A binder at this site has to cover a surface that is both polar and aromatic. The target, a bacterial HNH nuclease domain-containing protein, presents a loop rich in asparagine, serine and charged side chains, with tryptophans on a nearby helix and strands. Polar groups that give up water need new partners, while rings need close packing. Nothing here is measured: both the structures and the outcomes are predictions.

Target sequence: MAFSEETIQQVWEKATPVAGNDPAVWRQDQCKAWIGRRFYGNRNSEYGWEIDHIVPVSKGGTDNLSNLRPLQWDNNASRQNDRLVCKITASGTHNTEK

Starting antibody Fv: VH: QVQLQESGPGLVKPSETLSLTCTVSGGSVTGFRSVWGWIRQPPGKGLEWIGSINYSRYPSYNPSLKSRVTISVDTSKNQFSLKMNSMTAADTAVYYCARLSHRSSESLPDYAVIVFDYWGQGTLVTVSS VL: QSALTQPPSVSGAPGQRVAISCTGSSASISVENDVHWYQQLPRTAPKLLIYGNNQRPSGVPDRFSGSQSGTSASLVITGLQPEDEADYFCQSYDTSQRAFVFGTGTKVTVL

Numbering runs sequentially along each chain, without an antibody numbering scheme. Binder residues are marked VH or VL, and unmarked residues belong to the target. Each variant is compared with the parent sequence, the best design up to that point.

## VH position 108

The first swap is VH leucine 108 to threonine, in CDR-H3, where the leucine only grazes Trp26. The model finds the variant about as likely to bind, and the parent stays. Threonine makes no lasting contact, but there was apparently little to lose.

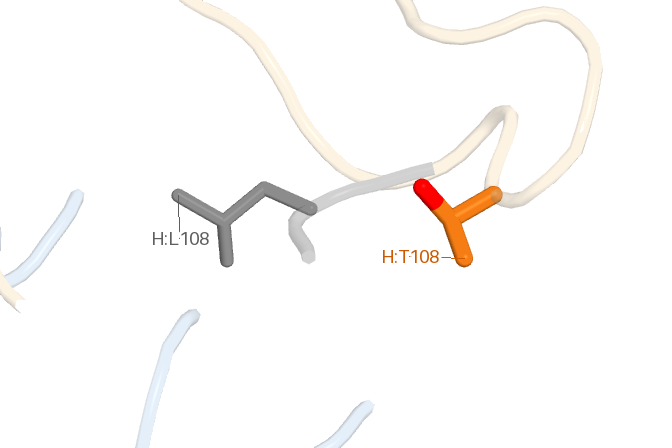
VH leucine 108 (gray, from the parent laid onto the new pose) to threonine (orange), with no target residue (blue in close-ups) near enough to draw. The close-ups each come from a single predicted structure, whose polar contacts are dashed; the description keeps to bonds found in a majority of the models.

## VL position 100

VL phenylalanine 100 to tyrosine adds a hydroxyl to a CDR-L3 ring that lies against Asn44. Binding becomes less likely, by the model, so the swap is dropped. Tyrosine only brushes Asn42 and Asn44, and VL Tyr93 loses Asn42, although new contacts form elsewhere. The position probably needs a close fit that the hydroxyl disturbs.

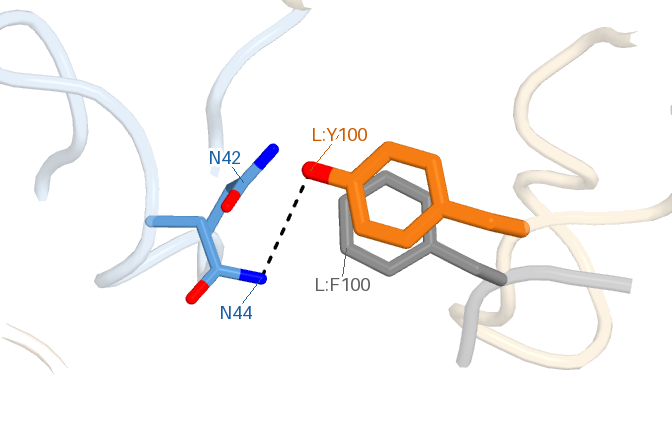
VL phenylalanine 100 to tyrosine, with target Asn42 and Asn44.

## VH position 56

In CDR-H2, the swap is VH serine 56 to arginine. The serine rests on Trp73 and hydrogen bonds to Asp74 and Lys87. By the model, this variant is more likely to bind, and it becomes the parent. Arginine packs against Trp73 and Asp74 and forms salt bridges with Asp74 and Glu97. Reaching these carboxylates plausibly outweighs the like charge of nearby Lys87.

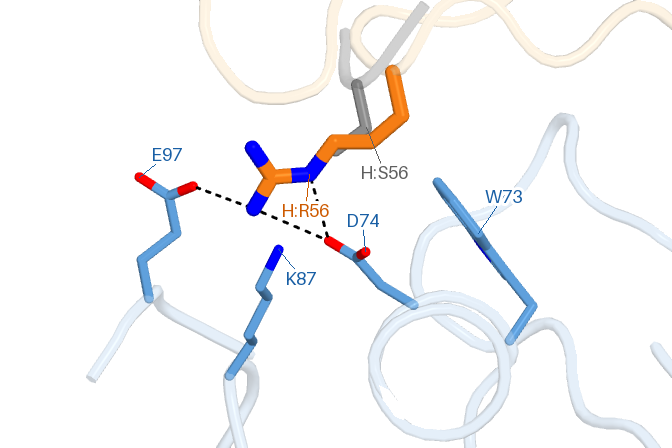
VH serine 56 to arginine, with target Trp73, Asp74, Lys87 and Glu97.

## VL positions 93 and 100

This variant combines VL tyrosine 93 to phenylalanine with VL phenylalanine 100 to leucine. The original rings contact Asn42 and Asn44, respectively. The model rates it far less likely to bind, and neither swap is kept. VL Phe93 still meets Asn42, whereas VL Leu100 has no stable contact. Lost packing on Asn44 is a reasonable suspect, though the two effects cannot be separated.

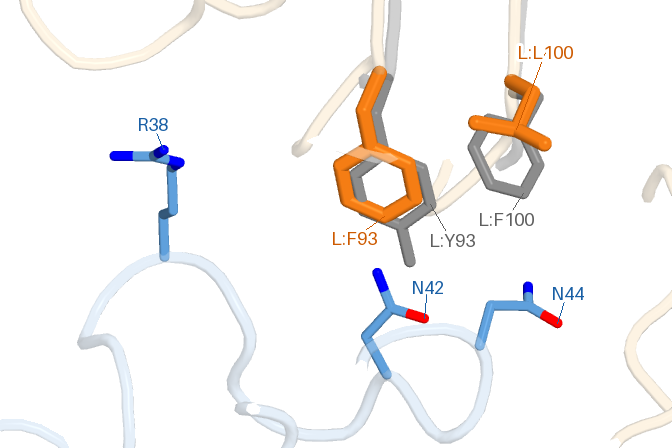
VL tyrosine 93 to phenylalanine and VL phenylalanine 100 to leucine, with target Arg38, Asn42 and Asn44.

## VH position 33

VH arginine 33 to tyrosine replaces a CDR-H1 residue that forms a salt bridge with Glu46, packs on it and His94, and hydrogen bonds to the Asn95 backbone. The result is less likely to bind, by the model, so arginine remains. Tyrosine lies against Glu46 and Asn95 without either polar link. Packing alone seems a poor substitute for charge pairing here.

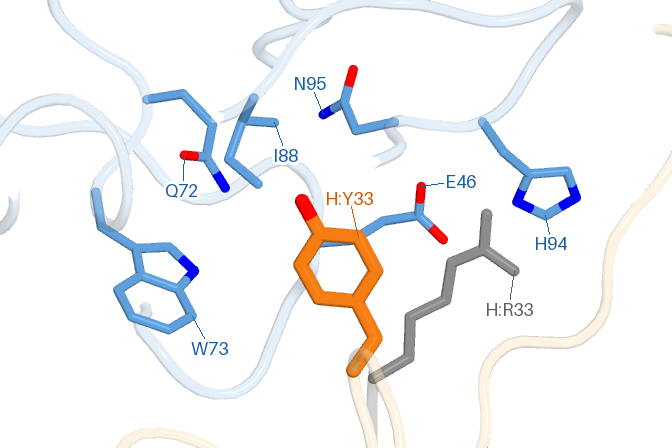
VH arginine 33 to tyrosine, with target residues including Glu46, His94 and Asn95.

## VH positions 58 and 112

VH tyrosine 58 to leucine comes with VH alanine 112 to valine. The tyrosine covers Arg43, Trp73 and Ala77, and the alanine sits against Trp26, Phe39 and Tyr47. Together the swaps make binding less likely in the model, and both are discarded. Leucine retains only Trp73, and valine only Trp26. Losing a broad ring, crowding a small space, or both could be responsible.

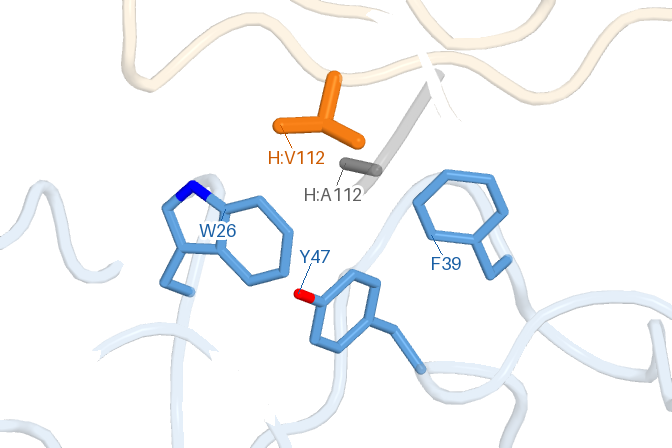
VH alanine 112 to valine, with target Trp26, Phe39 and Tyr47.

## VH position 100

Next is VH leucine 100 to histidine, at a CDR-H3 position in only light contact with Asn44. The model judges this variant less likely to bind, leaving the parent unchanged. Histidine does pack on Asn44, but the hydrogen bond from VH Ser52 to that residue disappears. The ring may upset the arrangement around the asparagine, so an added contact need not help.

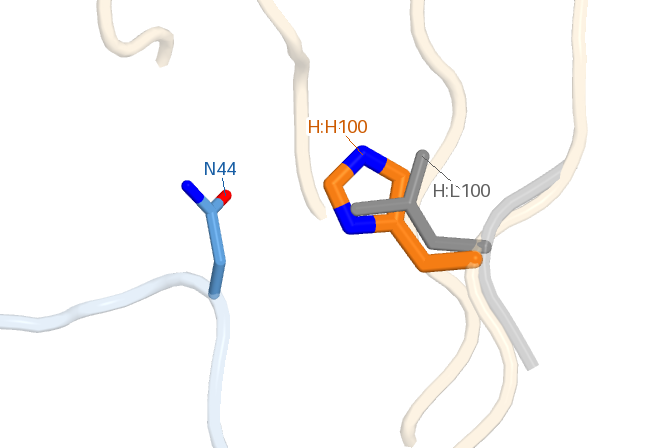
VH leucine 100 to histidine, with target Asn44.

## VH position 114

VH isoleucine 114 to lysine puts a charge where a branched hydrocarbon meets Asn44 and Ser45. By the model, the variant is far less likely to bind, and it is set aside. Its pose is too uncertain for contacts to be read. One plausible cause is the cost of shielding an unpaired charge from water.

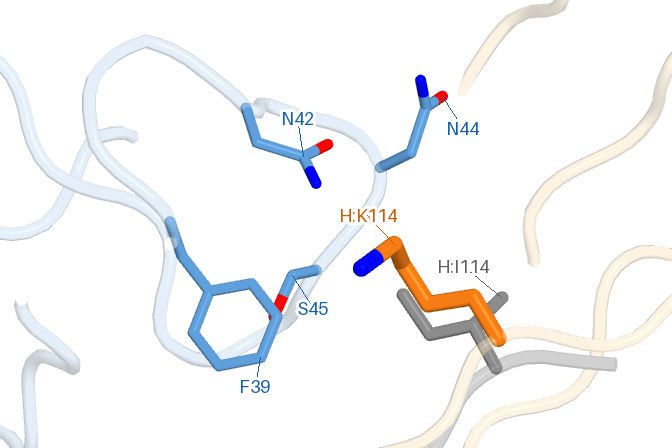
VH isoleucine 114 to lysine, with target Phe39, Asn42, Asn44 and Ser45.

## VH position 111

VH tyrosine 111 to leucine removes a CDR-H3 ring that leans on His94. The modelled likelihood of binding hardly moves, and the parent stands. Leucine settles against Tyr47 and Thr93 instead, apparently trading one patch of packing for a comparable one.

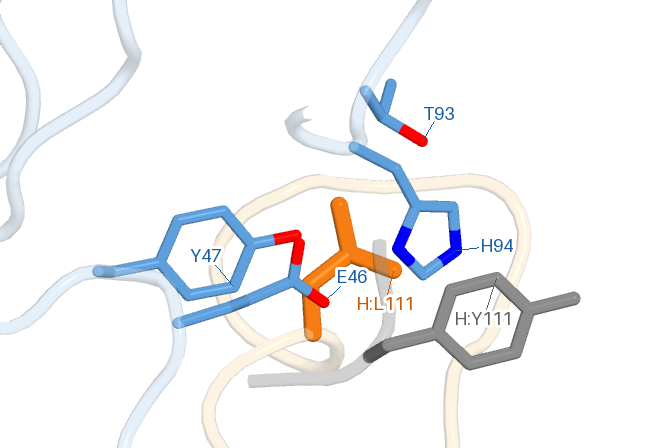
VH tyrosine 111 to leucine, with target Glu46, Tyr47, Thr93 and His94.

## VL position 93

VL tyrosine 93 to leucine changes the residue resting on Asn42, this time alone. Binding is about as likely as before, by the model, so tyrosine stays. Leucine finds Phe39, which VH Ala112 gives up. Neither ring nor hydroxyl seems essential, which strengthens the suspicion about VL Leu100 in the earlier pair without proving it.

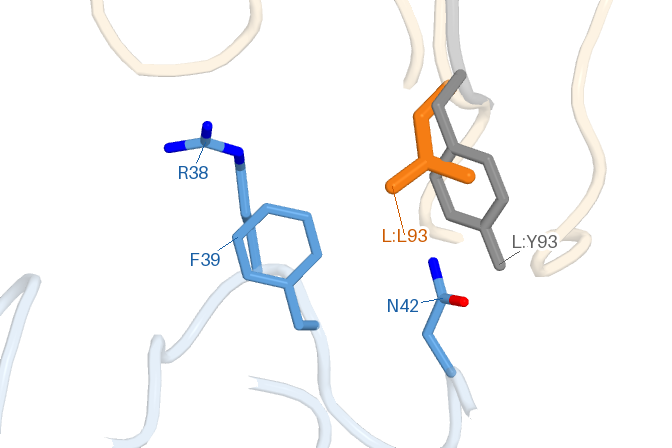
VL tyrosine 93 to leucine, with target Arg38, Phe39 and Asn42.

## VH position 102

VH histidine 102 to glutamate alters a CDR-H3 residue that hydrogen bonds to the Asn44 backbone. The model makes this variant more likely to bind, and glutamate joins the parent. It hydrogen bonds to Ser45 and the Glu46 backbone and packs on Ser45 and Tyr47. A carboxylate is a good acceptor for hydroxyl and backbone NH groups, which probably compensates for the negative charge of Glu46 close by.

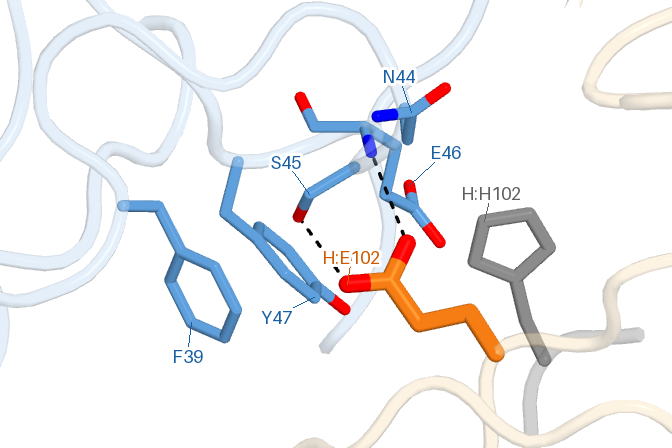
VH histidine 102 to glutamate, with target Phe39, Asn44, Ser45, Glu46 and Tyr47.

## VH positions 33 and 35

Here VH arginine 33 to serine accompanies VH valine 35 to glutamate. The arginine engages Glu46, His94 and Asn95, while the valine touches Asn44. Binding is far less likely, by the model, and the pair is rejected. No reliable pose emerges. Removing a salt bridge and placing a charge beside Asn44 could each contribute.

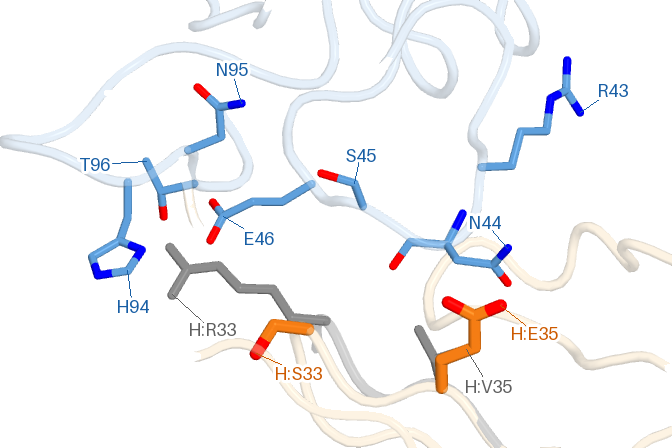
VH arginine 33 to serine and VH valine 35 to glutamate, laid onto the parent's pose, with target residues including Asn44, Glu46, His94 and Asn95.

## VH position 108 and VL position 34

VH leucine 108 to tyrosine is paired with VL aspartate 34 to lysine. In the current parent, the leucine skims Asn21 and Thr93, and the aspartate only just reaches Arg38. The model sees binding as roughly equally likely, and neither swap carries forward. Tyrosine keeps the same faint contacts, and lysine holds none. Both positions appear peripheral in this parent.

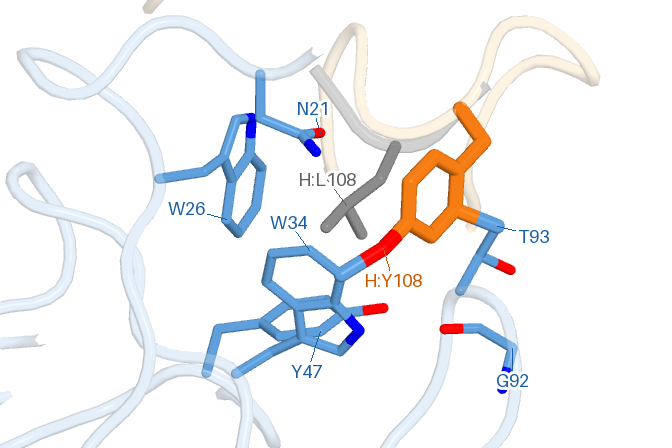
VH leucine 108 to tyrosine, with target residues including Asn21, Trp26 and Thr93.

## VH position 52

VH serine 52 to glycine deletes a CDR-H2 hydroxyl that hydrogen bonds to Asn44. This leaves the design less likely to bind, by the model, so serine is retained. Glycine has no persistent contact. VH Ser60 picks up a hydrogen bond to Asn44, but VH Leu100 and VL Tyr93 lose their packing on the loop. The original hydroxyl probably helps position it.

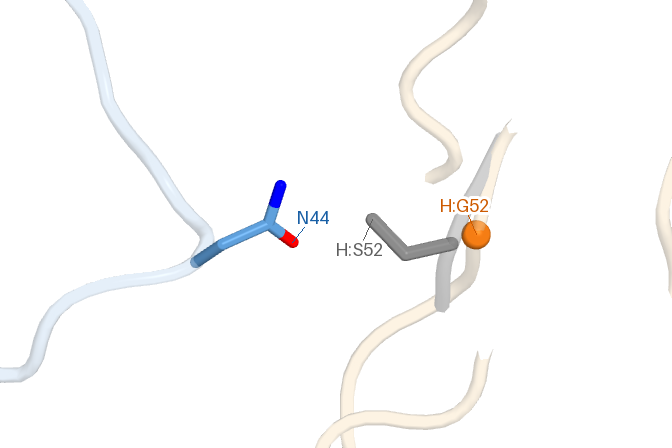
VH serine 52 to glycine, with target Asn44.

## VH position 104 and VL position 98

VH serine 104 to threonine comes with VL arginine 98 to asparagine. The serine grazes His94, and the arginine lies along Tyr40 and Gly41. By the model, the variant is more likely to bind, and both swaps are kept. Threonine hydrogen bonds to Tyr47 and packs on Tyr47 and His94, while asparagine only brushes Tyr40 and Gly41. The added methyl may help seat the hydroxyl, but neither swap is tested alone, so neither can take the credit.

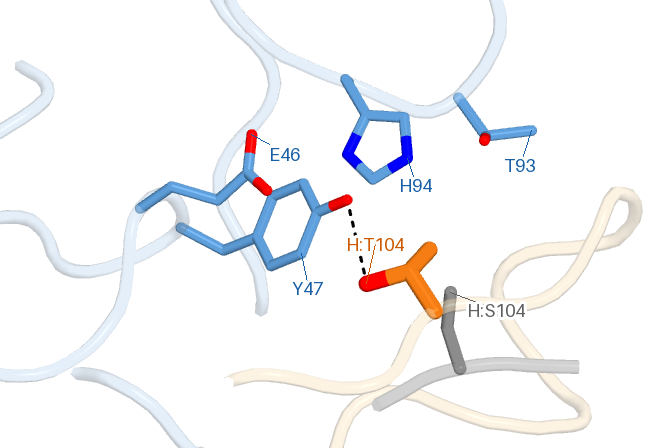
VH serine 104 to threonine, with target Glu46, Tyr47, Thr93 and His94.

## What the target asks of a binder

The best design overall carries VH Arg56, VH Glu102, VH Thr104 and VL Asn98. By the model, it is far more likely to bind than the starting antibody, and its interface is confidently predicted.

Final sequence: VH: QVQLQESGPGLVKPSETLSLTCTVSGGSVTGFRSVWGWIRQPPGKGLEWIGSINYRRYPSYNPSLKSRVTISVDTSKNQFSLKMNSMTAADTAVYYCARLSERTSESLPDYAVIVFDYWGQGTLVTVSS VL: QSALTQPPSVSGAPGQRVAISCTGSSASISVENDVHWYQQLPRTAPKLLIYGNNQRPSGVPDRFSGSQSGTSASLVITGLQPEDEADYFCQSYDTSQNAFVFGTGTKVTVL

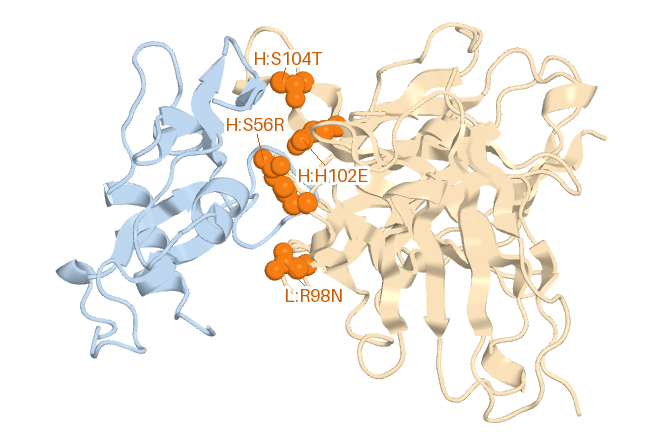
The final complex, with the target pale blue, the binder pale orange and the side chains that differ from the start as orange spheres.

The predictions favor a close, uncharged enclosure for Asn44: a hydroxyl from VH Ser52, with nonpolar packing from VH Val35, VH Ile114 and VL Phe100. They favor arginine at VH 33 for Glu46 and at VH 56 for Asp74 and Glu97, and a carboxylate at VH 102 for Ser45 and the adjoining backbone. Threonine at VH 104 beside Tyr47, a ring at VH 58 over Trp73 and a small residue at VH 112 have support only from paired swaps. VH Phe32, VH Asn54 and VH Tyr55 also contact the target but remain untested.

VH 108, VH 111, VL 34 and VL 93 tolerate the swaps that leave the rest of the interface sequence largely alone, namely threonine or tyrosine, leucine, lysine and leucine, respectively. The predictions argue against introducing charge or reshaping the packing around Asn44, and against giving up the salt bridge to Glu46.